Designing a nanobody against an HTH domain protein

The starting design was a 126-residue nanobody directed at an HTH domain protein from the Terrabacteria group.

Target sequence: MNVGLNKTEKKVIELLIENPSMTSIELSEKIGVTKRTIERAFKSLQEKEMIERIGSKRDVNWIVAR

Starting nanobody: QVQLVESGGGLVQAGGSLRLSCAVSGRTDSIKVAGWFRQAPGKEREFVAGIIWIADFTYVADSAKGRFTISRDNAKNSVYLQMDSLKPEDTALYYCAAQTRKAFTPMLDPEAYDYWGQGTQVTVSS

Computed backbone of the complex, before any changes:
Amino acid sequence: MNVGLNKTEKKVIELLIENPSMTSIELSEKIGVTKRTIERAFKSLQEKEMIERIGSKRDVNWIVAR
Amino acid sequence: QVQLVESGGGLVQAGGSLRLSCAVSGRTDSIKVAGWFRQAPGKEREFVAGIIWIADFTYVADSAKGRFTISRDNAKNSVYLQMDSLKPEDTALYYCAAQTRKAFTPMLDPEAYDYWGQGTQVTVSS
């Protein structure tokens, strides 16, 4: 019953807890990885039902789900 | 329905430790997030620590980071808050809370939590 999270995924979750409206660009700058790496982490977290995108792509709010 | 019952509060001297417990019962399979909040007289309820149930991922507020640890015991359906290096400003009524809804709302927001315990008082003397 434990969903595994990698290092980048944990950092993404932590930052979204603090500020749910952070963009991929802001996350990439804060974590120090590429935007593409952040987008892969988003996809993985969505597949794990950890986050859900709400709103438009430019005004996305992320929340922790499940 | 989920029920939450806190215990473990009390009076402690500054620098001391307490362990709060939250017994969870009912539809415990519906829990998404569990959290601890606190409220001092005249202040708004504030987030202390939270845990994402399925991932066992924890997050602690800056005011408590390094001093407080949230954990859970799957076998006992319990959530714990270990509080070390207590300060007089930690004096508050501490609440256990749970999110069970699919409406994706943030961990830090008390309005995201649909079940609450009655609270347990923690008083830290100087």

Residues are numbered sequentially along each chain, without an antibody numbering scheme. All structures and binding outcomes here were computed, not measured.

The binder's CDR2 lay across a target helix, with F57 against target L5, K10, I13, E14 and I17, and Y59 hydrogen-bonded to target E18. Binder I54 met the target's N-terminus, while I52 and A55 touched target M50. From CDR3, M107 and L108 rested on target I17, and F104 on target E52 and I63. In CDR1, K32 sat near the like-charged target R66. Each variant was compared with the parent sequence, meaning the best design up to that point.

1. The binder was altered by I54->N in CDR2, and its predicted grip tightened. Isoleucine had packed on target M1 and V3. Asparagine gave up that packing but kept the backbone hydrogen bond to V3, and binder D56 gained a salt bridge to target K10. The backbone pairing apparently mattered more than a hydrophobic side chain. This variant became the parent sequence.

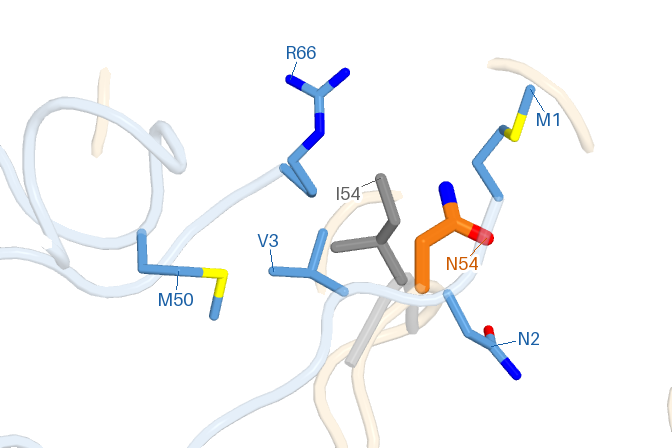
I54->N near target M1, N2 and V3, with the old side chain gray, the new one orange and target residues blue. Here and below, any dashes link polar atoms that lie close in one sampled model; only those that persist from model to model count as bonds in the text.

2. Against the parent sequence, L108->M in CDR3 likely lost on binding. Both side chains packed on target I17, so the local contact did not explain the result. Elsewhere, binder K65 lost a salt bridge to target E14, and binder F104 left target A65. Leucine stayed.

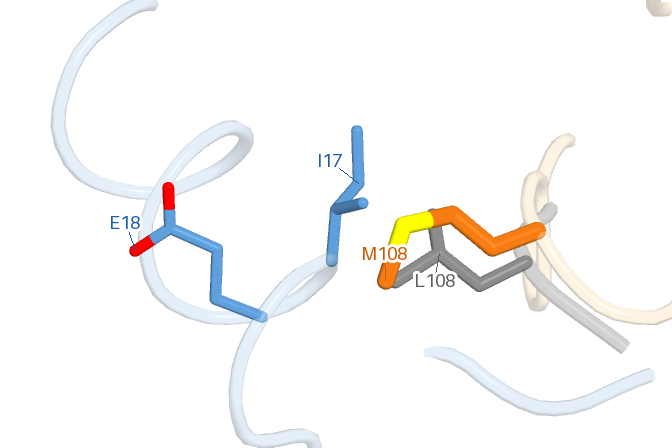
L108->M beside target I17 and E18.

3. The CDR3 mutations K102->G, T105->V and P106->A probably brought a gain in affinity. Threonine had only grazed target I63 and V64, whereas valine, in a shifted pose, packed on target L16 and P20. Neither G102 nor A106 held a steady contact. Binder F104 moved from target I63 to I13, and binder A55 and D56 gained backbone hydrogen bonds to target N2 and V3. The loop may have settled more comfortably, though no single mutation could be credited. All three were carried forward.

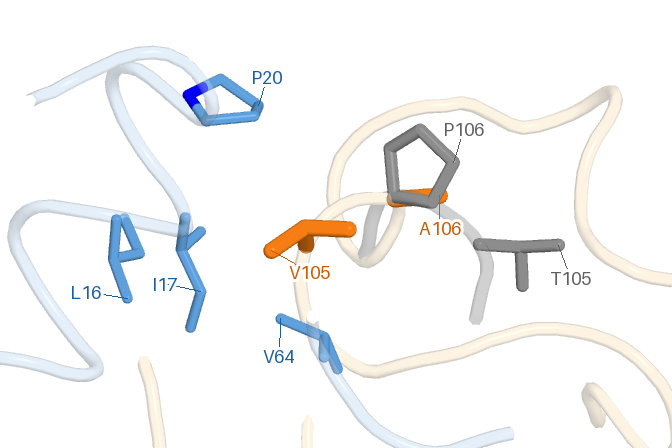
T105->V and P106->A near target L16, I17, P20 and V64, with the old binder laid onto the new pose.

4. V105->A seemed not to matter for predicted binding. Alanine only brushed target L16 and P20, where valine had packed, while binder A55 picked up target L5. Valine's packing therefore looked dispensable, but the parent sequence was unchanged.

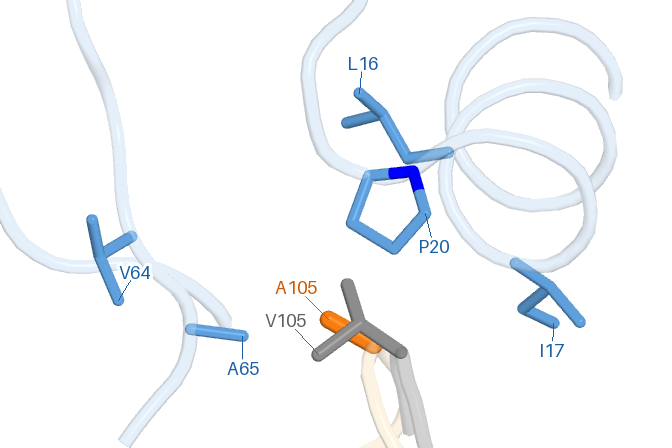
V105->A facing target L16, I17 and P20.

5. The next change was D56->T, F57->Q and Y59->N in CDR2, and the modelled hold was far looser. No reliable pose emerged. Together the mutations removed the charge that paired with target K10 and the aromatic rings lying along the helix, which small polar groups presumably could not replace. They were discarded.

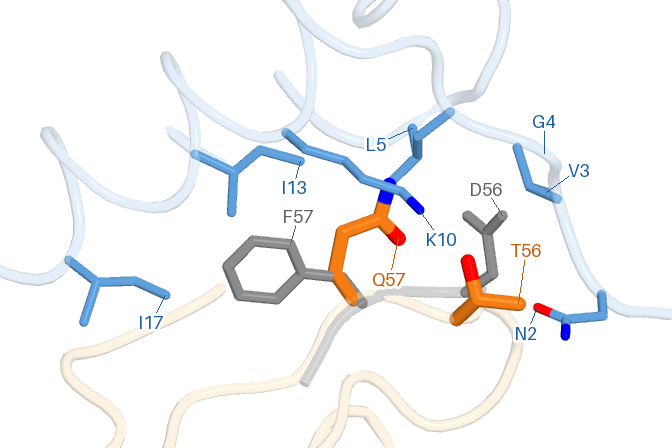
F57->Q and D56->T near target V3, K10, I13 and I17, with the variant laid onto the earlier design's pose.

6. The binder was altered by Y59->P alone, and its predicted grip loosened greatly, leaving no trustworthy pose. Tyrosine had packed on target E14 and E18 and hydrogen-bonded to E18. Proline offered neither the reach nor the hydroxyl, and may also have distorted the binder's strand. Tyrosine stayed.

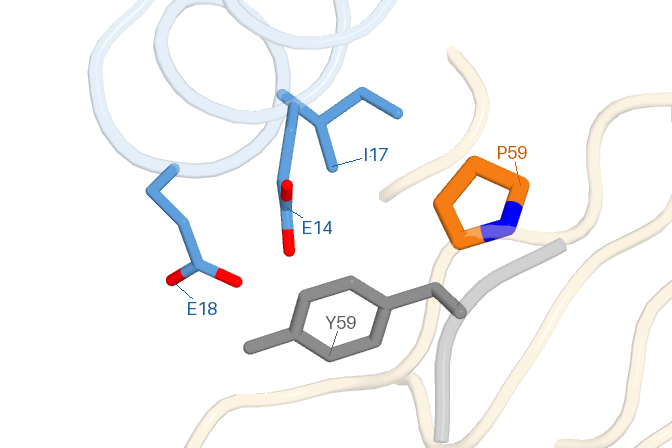
Y59->P beside target E14, I17 and E18.

7. Against the parent sequence, K32->E, N54->F, A55->Q and D56->Q likely lost heavily on binding. The complex could not be modelled with confidence. Binder K32 had scarcely touched the target, but residues 54 to 56 had hydrogen-bonded to target N2, V3 and L5. Larger side chains may have crowded that close approach. None was kept.

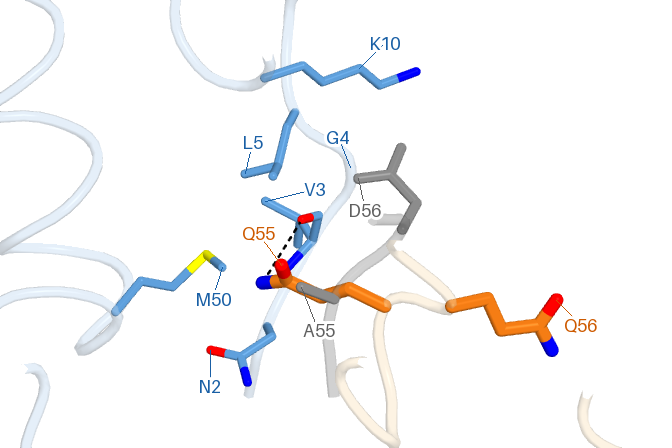
A55->Q and D56->Q near target N2, V3, L5, K10 and M50.

8. A55->Y, F57->M, R101->E and A103->N probably caused a large loss in affinity. Tyrosine reached target L5, K48 and M50, but binder N54 and D56 lost their backbone bonds to target V3. Methionine lacked phenylalanine's contact with target I17. Position 101 still had no steady contact, and 103 still touched target V64. The CDR2 changes were the likelier cause, and the set was dropped.

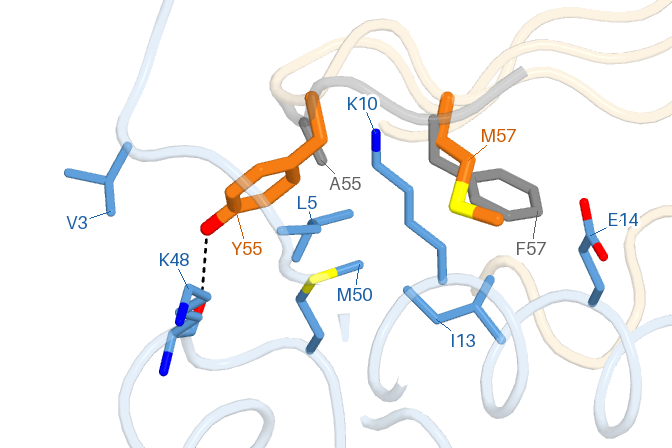
F57->M and A55->Y among target L5, K10, I13, E14, K48 and M50.

9. K32->Q, N54->F and A55->N seemed to hurt predicted binding badly, and the pose became uncertain. Although binder D56 was untouched, its neighbors were again enlarged where they had bonded to target N2 and V3. Crowding was again plausible, but no mutation was isolated. The parent sequence stood.

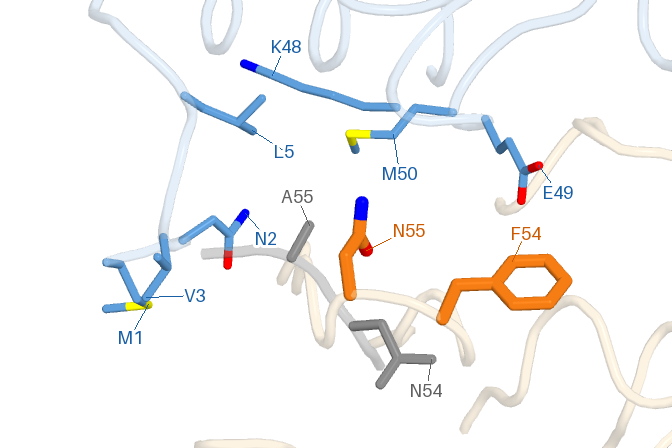
A55->N and N54->F near target M1, N2, V3 and M50.

10. The change was Y59->R, and the computed hold was much looser. Arginine formed salt bridges with target E14 and E18, as its charge would suggest. However, tyrosine's packing on E14 disappeared, as did backbone bonds from binder A55 and D56 to target N2 and V3. Complementary charge apparently could not substitute for the ring's fit, so tyrosine stayed.

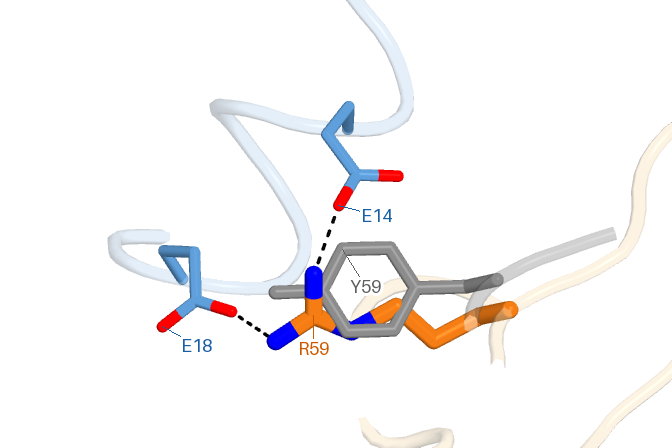
Y59->R facing target E14 and E18.

11. The binder was altered by I52->V in CDR2, and its predicted grip loosened sharply. Valine still touched target M50, but binder Y59 lost its packing on target E14, and binder F104 left target I13 and I17. Isoleucine's extra carbon may have supported the surrounding side chains. It was retained.

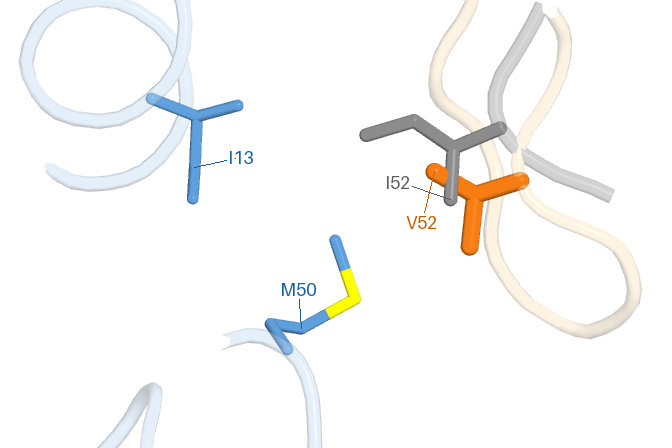
I52->V near target I13 and M50.

12. Against the parent sequence, D56->Y, A103->V, F104->V and L108->V likely lost on binding. The pose shifted, and tyrosine lacked aspartate's hydrogen bonds and its salt bridge to target K10. Binder position 103 moved from target V64 to target I54. V104 kept target M50 but not I13, I17 or V64, and V108 only skimmed target I17. Thinner packing may have contributed, and the variant was set aside.

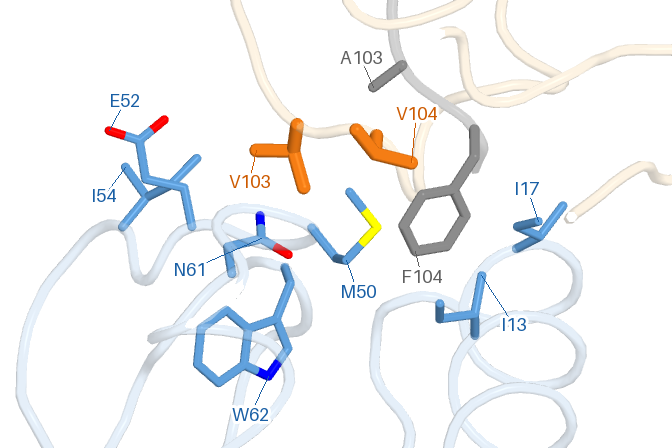
F104->V and A103->V near target I13, I17, M50, E52 and I54.

13. F57->Q by itself probably brought a large loss in affinity, with no dependable pose. Phenylalanine had covered target I13 and I17 and lain against K10 and E14. A polar amide presumably suited this greasy patch poorly, and this mutation alone could have accounted for variant 5. Phenylalanine stayed.

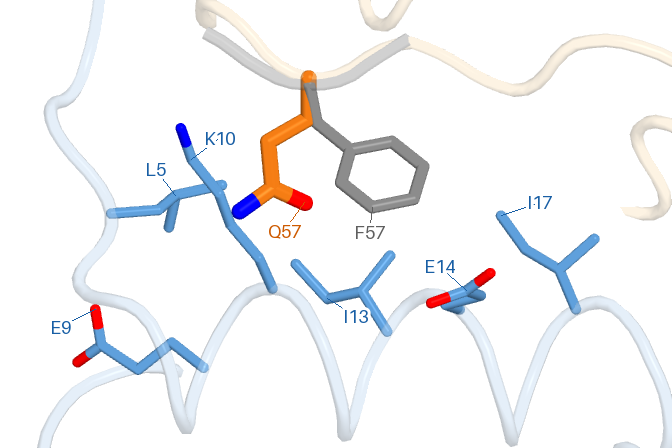
F57->Q near target K10, I13, E14 and I17, with the variant laid onto the earlier design's pose.

14. D56->M seemed to make no real difference to predicted binding. Methionine packed on target N2, giving up aspartate's hydrogen bonds and its salt bridge to target K10. Binder A55 and F57 both gained packing on target L5, perhaps in compensation. The salt bridge thus appeared optional, though aspartate remained in the parent sequence.

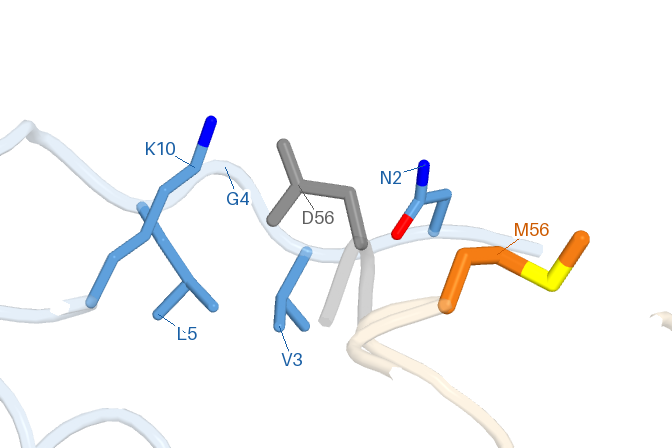
D56->M beside target N2, V3, L5 and K10.

15. The change was D29->S, A103->S, F104->V and L108->R, and the modelled hold was tighter. S103 packed on target I51 and hydrogen-bonded to the backbone of target E52. V104 covered less than phenylalanine had, but paired its backbone with that of target M50. R108 kept the packing on target I17 and added hydrogen bonds to the backbone of I17 and E18, near the helix end, where exposed carbonyls suit arginine. Binder K32 reached the backbone of target E49, while position 29 still had no steady contact. These bonds plausibly outweighed those lost from CDR2 to target N2 and V3. Since F104->V also appeared in variant 12, its value may have depended on its neighbors. All four mutations were carried forward.

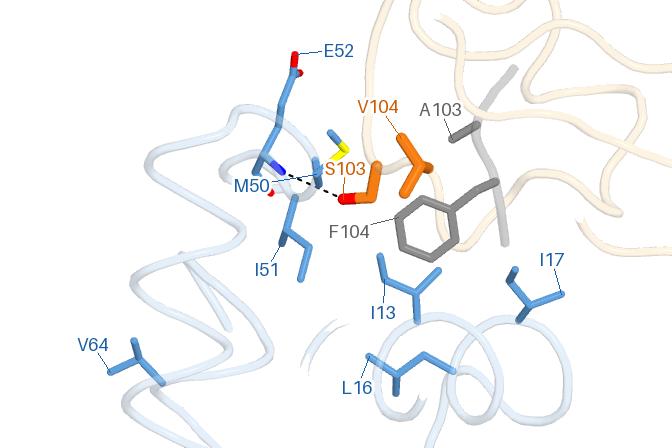
F104->V and A103->S near target M50, I51, E52 and V64.

16. The binder was altered by A34->M, G102->K, S103->A and V104->I, and its predicted grip loosened. Position 34 still made no steady contact. K102 gained a backbone bond to target A65, and I104 packed on target M50 and V64. However, the hydrogen bonds from binder 103, 104 and 32 to target E52, M50 and E49 vanished, which suggested that this network was worth more than the new contacts. The mutations were not kept.

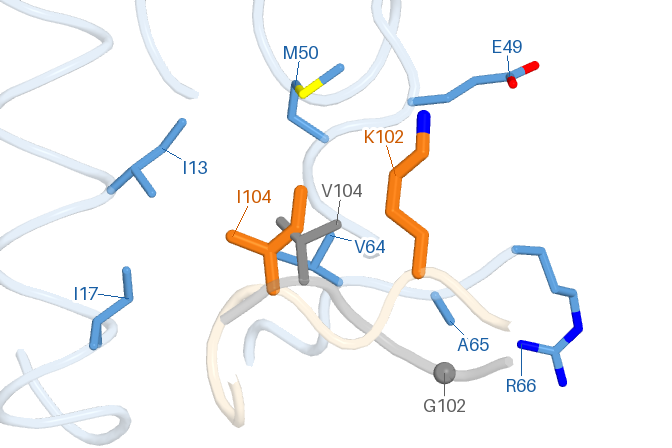
G102->K and V104->I near target M50, V64 and A65, with the old binder laid onto the new pose.

17. Against the parent sequence, A55->V, D56->G, Y59->R and S103->T likely lost by a wide margin, and no credible pose was found. The replaced residues had contacted target L5, K10, E18 and E52, respectively. Y59->R had already been costly alone and was an obvious suspect, though the others could have contributed. The parent sequence stood.

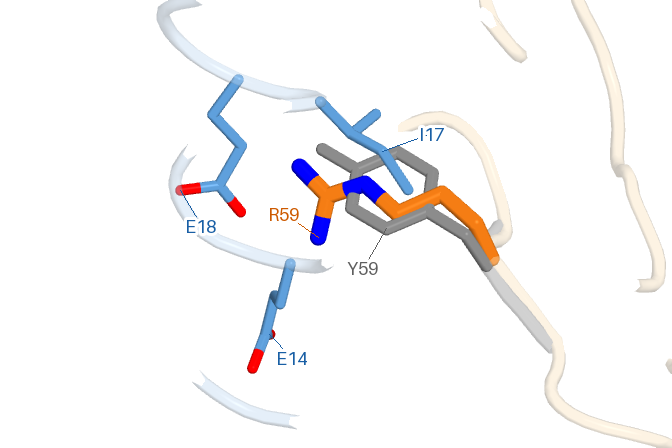
Y59->R near target E14, I17 and E18, with the variant laid onto the earlier design's pose.

Variant 15 was the best overall, with a confidently modelled interface and predicted binding far better than the start. It carried D29->S, I54->N, K102->G, A103->S, F104->V, T105->V, P106->A and L108->R.

Final nanobody: QVQLVESGGGLVQAGGSLRLSCAVSGRTSSIKVAGWFRQAPGKEREFVAGIIWNADFTYVADSAKGRFTISRDNAKNSVYLQMDSLKPEDTALYYCAAQTRGSVVAMRDPEAYDYWGQGTQVTVSS

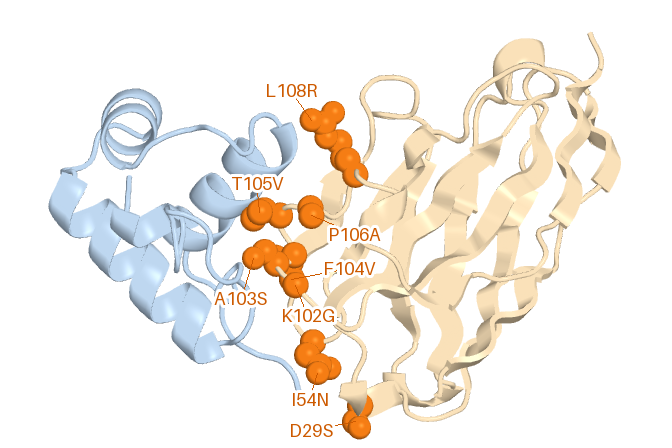
The whole final complex, with the target pale blue, the binder pale orange and side chains differing from the start as orange spheres.

For this target, the predictions favored a CDR2 core of phenylalanine at 57 over target I13 and I17, tyrosine at 59 against target E14 and E18, and isoleucine at 52 on target M50. Binder position 54 did better with asparagine than isoleucine, keeping its backbone bond to target V3. Position 56 accepted aspartate or methionine, and 105 valine or alanine.

In CDR3, they favored serine at 103 and valine at 104, hydrogen-bonded to the backbone of target E52 and M50, with arginine at 108 reaching the helix end beside binder M107. These mutations were supported only as a group.

The predictions argued against glutamine at 57, proline or arginine at 59, valine at 52 and methionine at 108. Every variant that enlarged binder A55 also fared badly, although always with other mutations present. New salt bridges or packing were not enough when the existing fit was disturbed.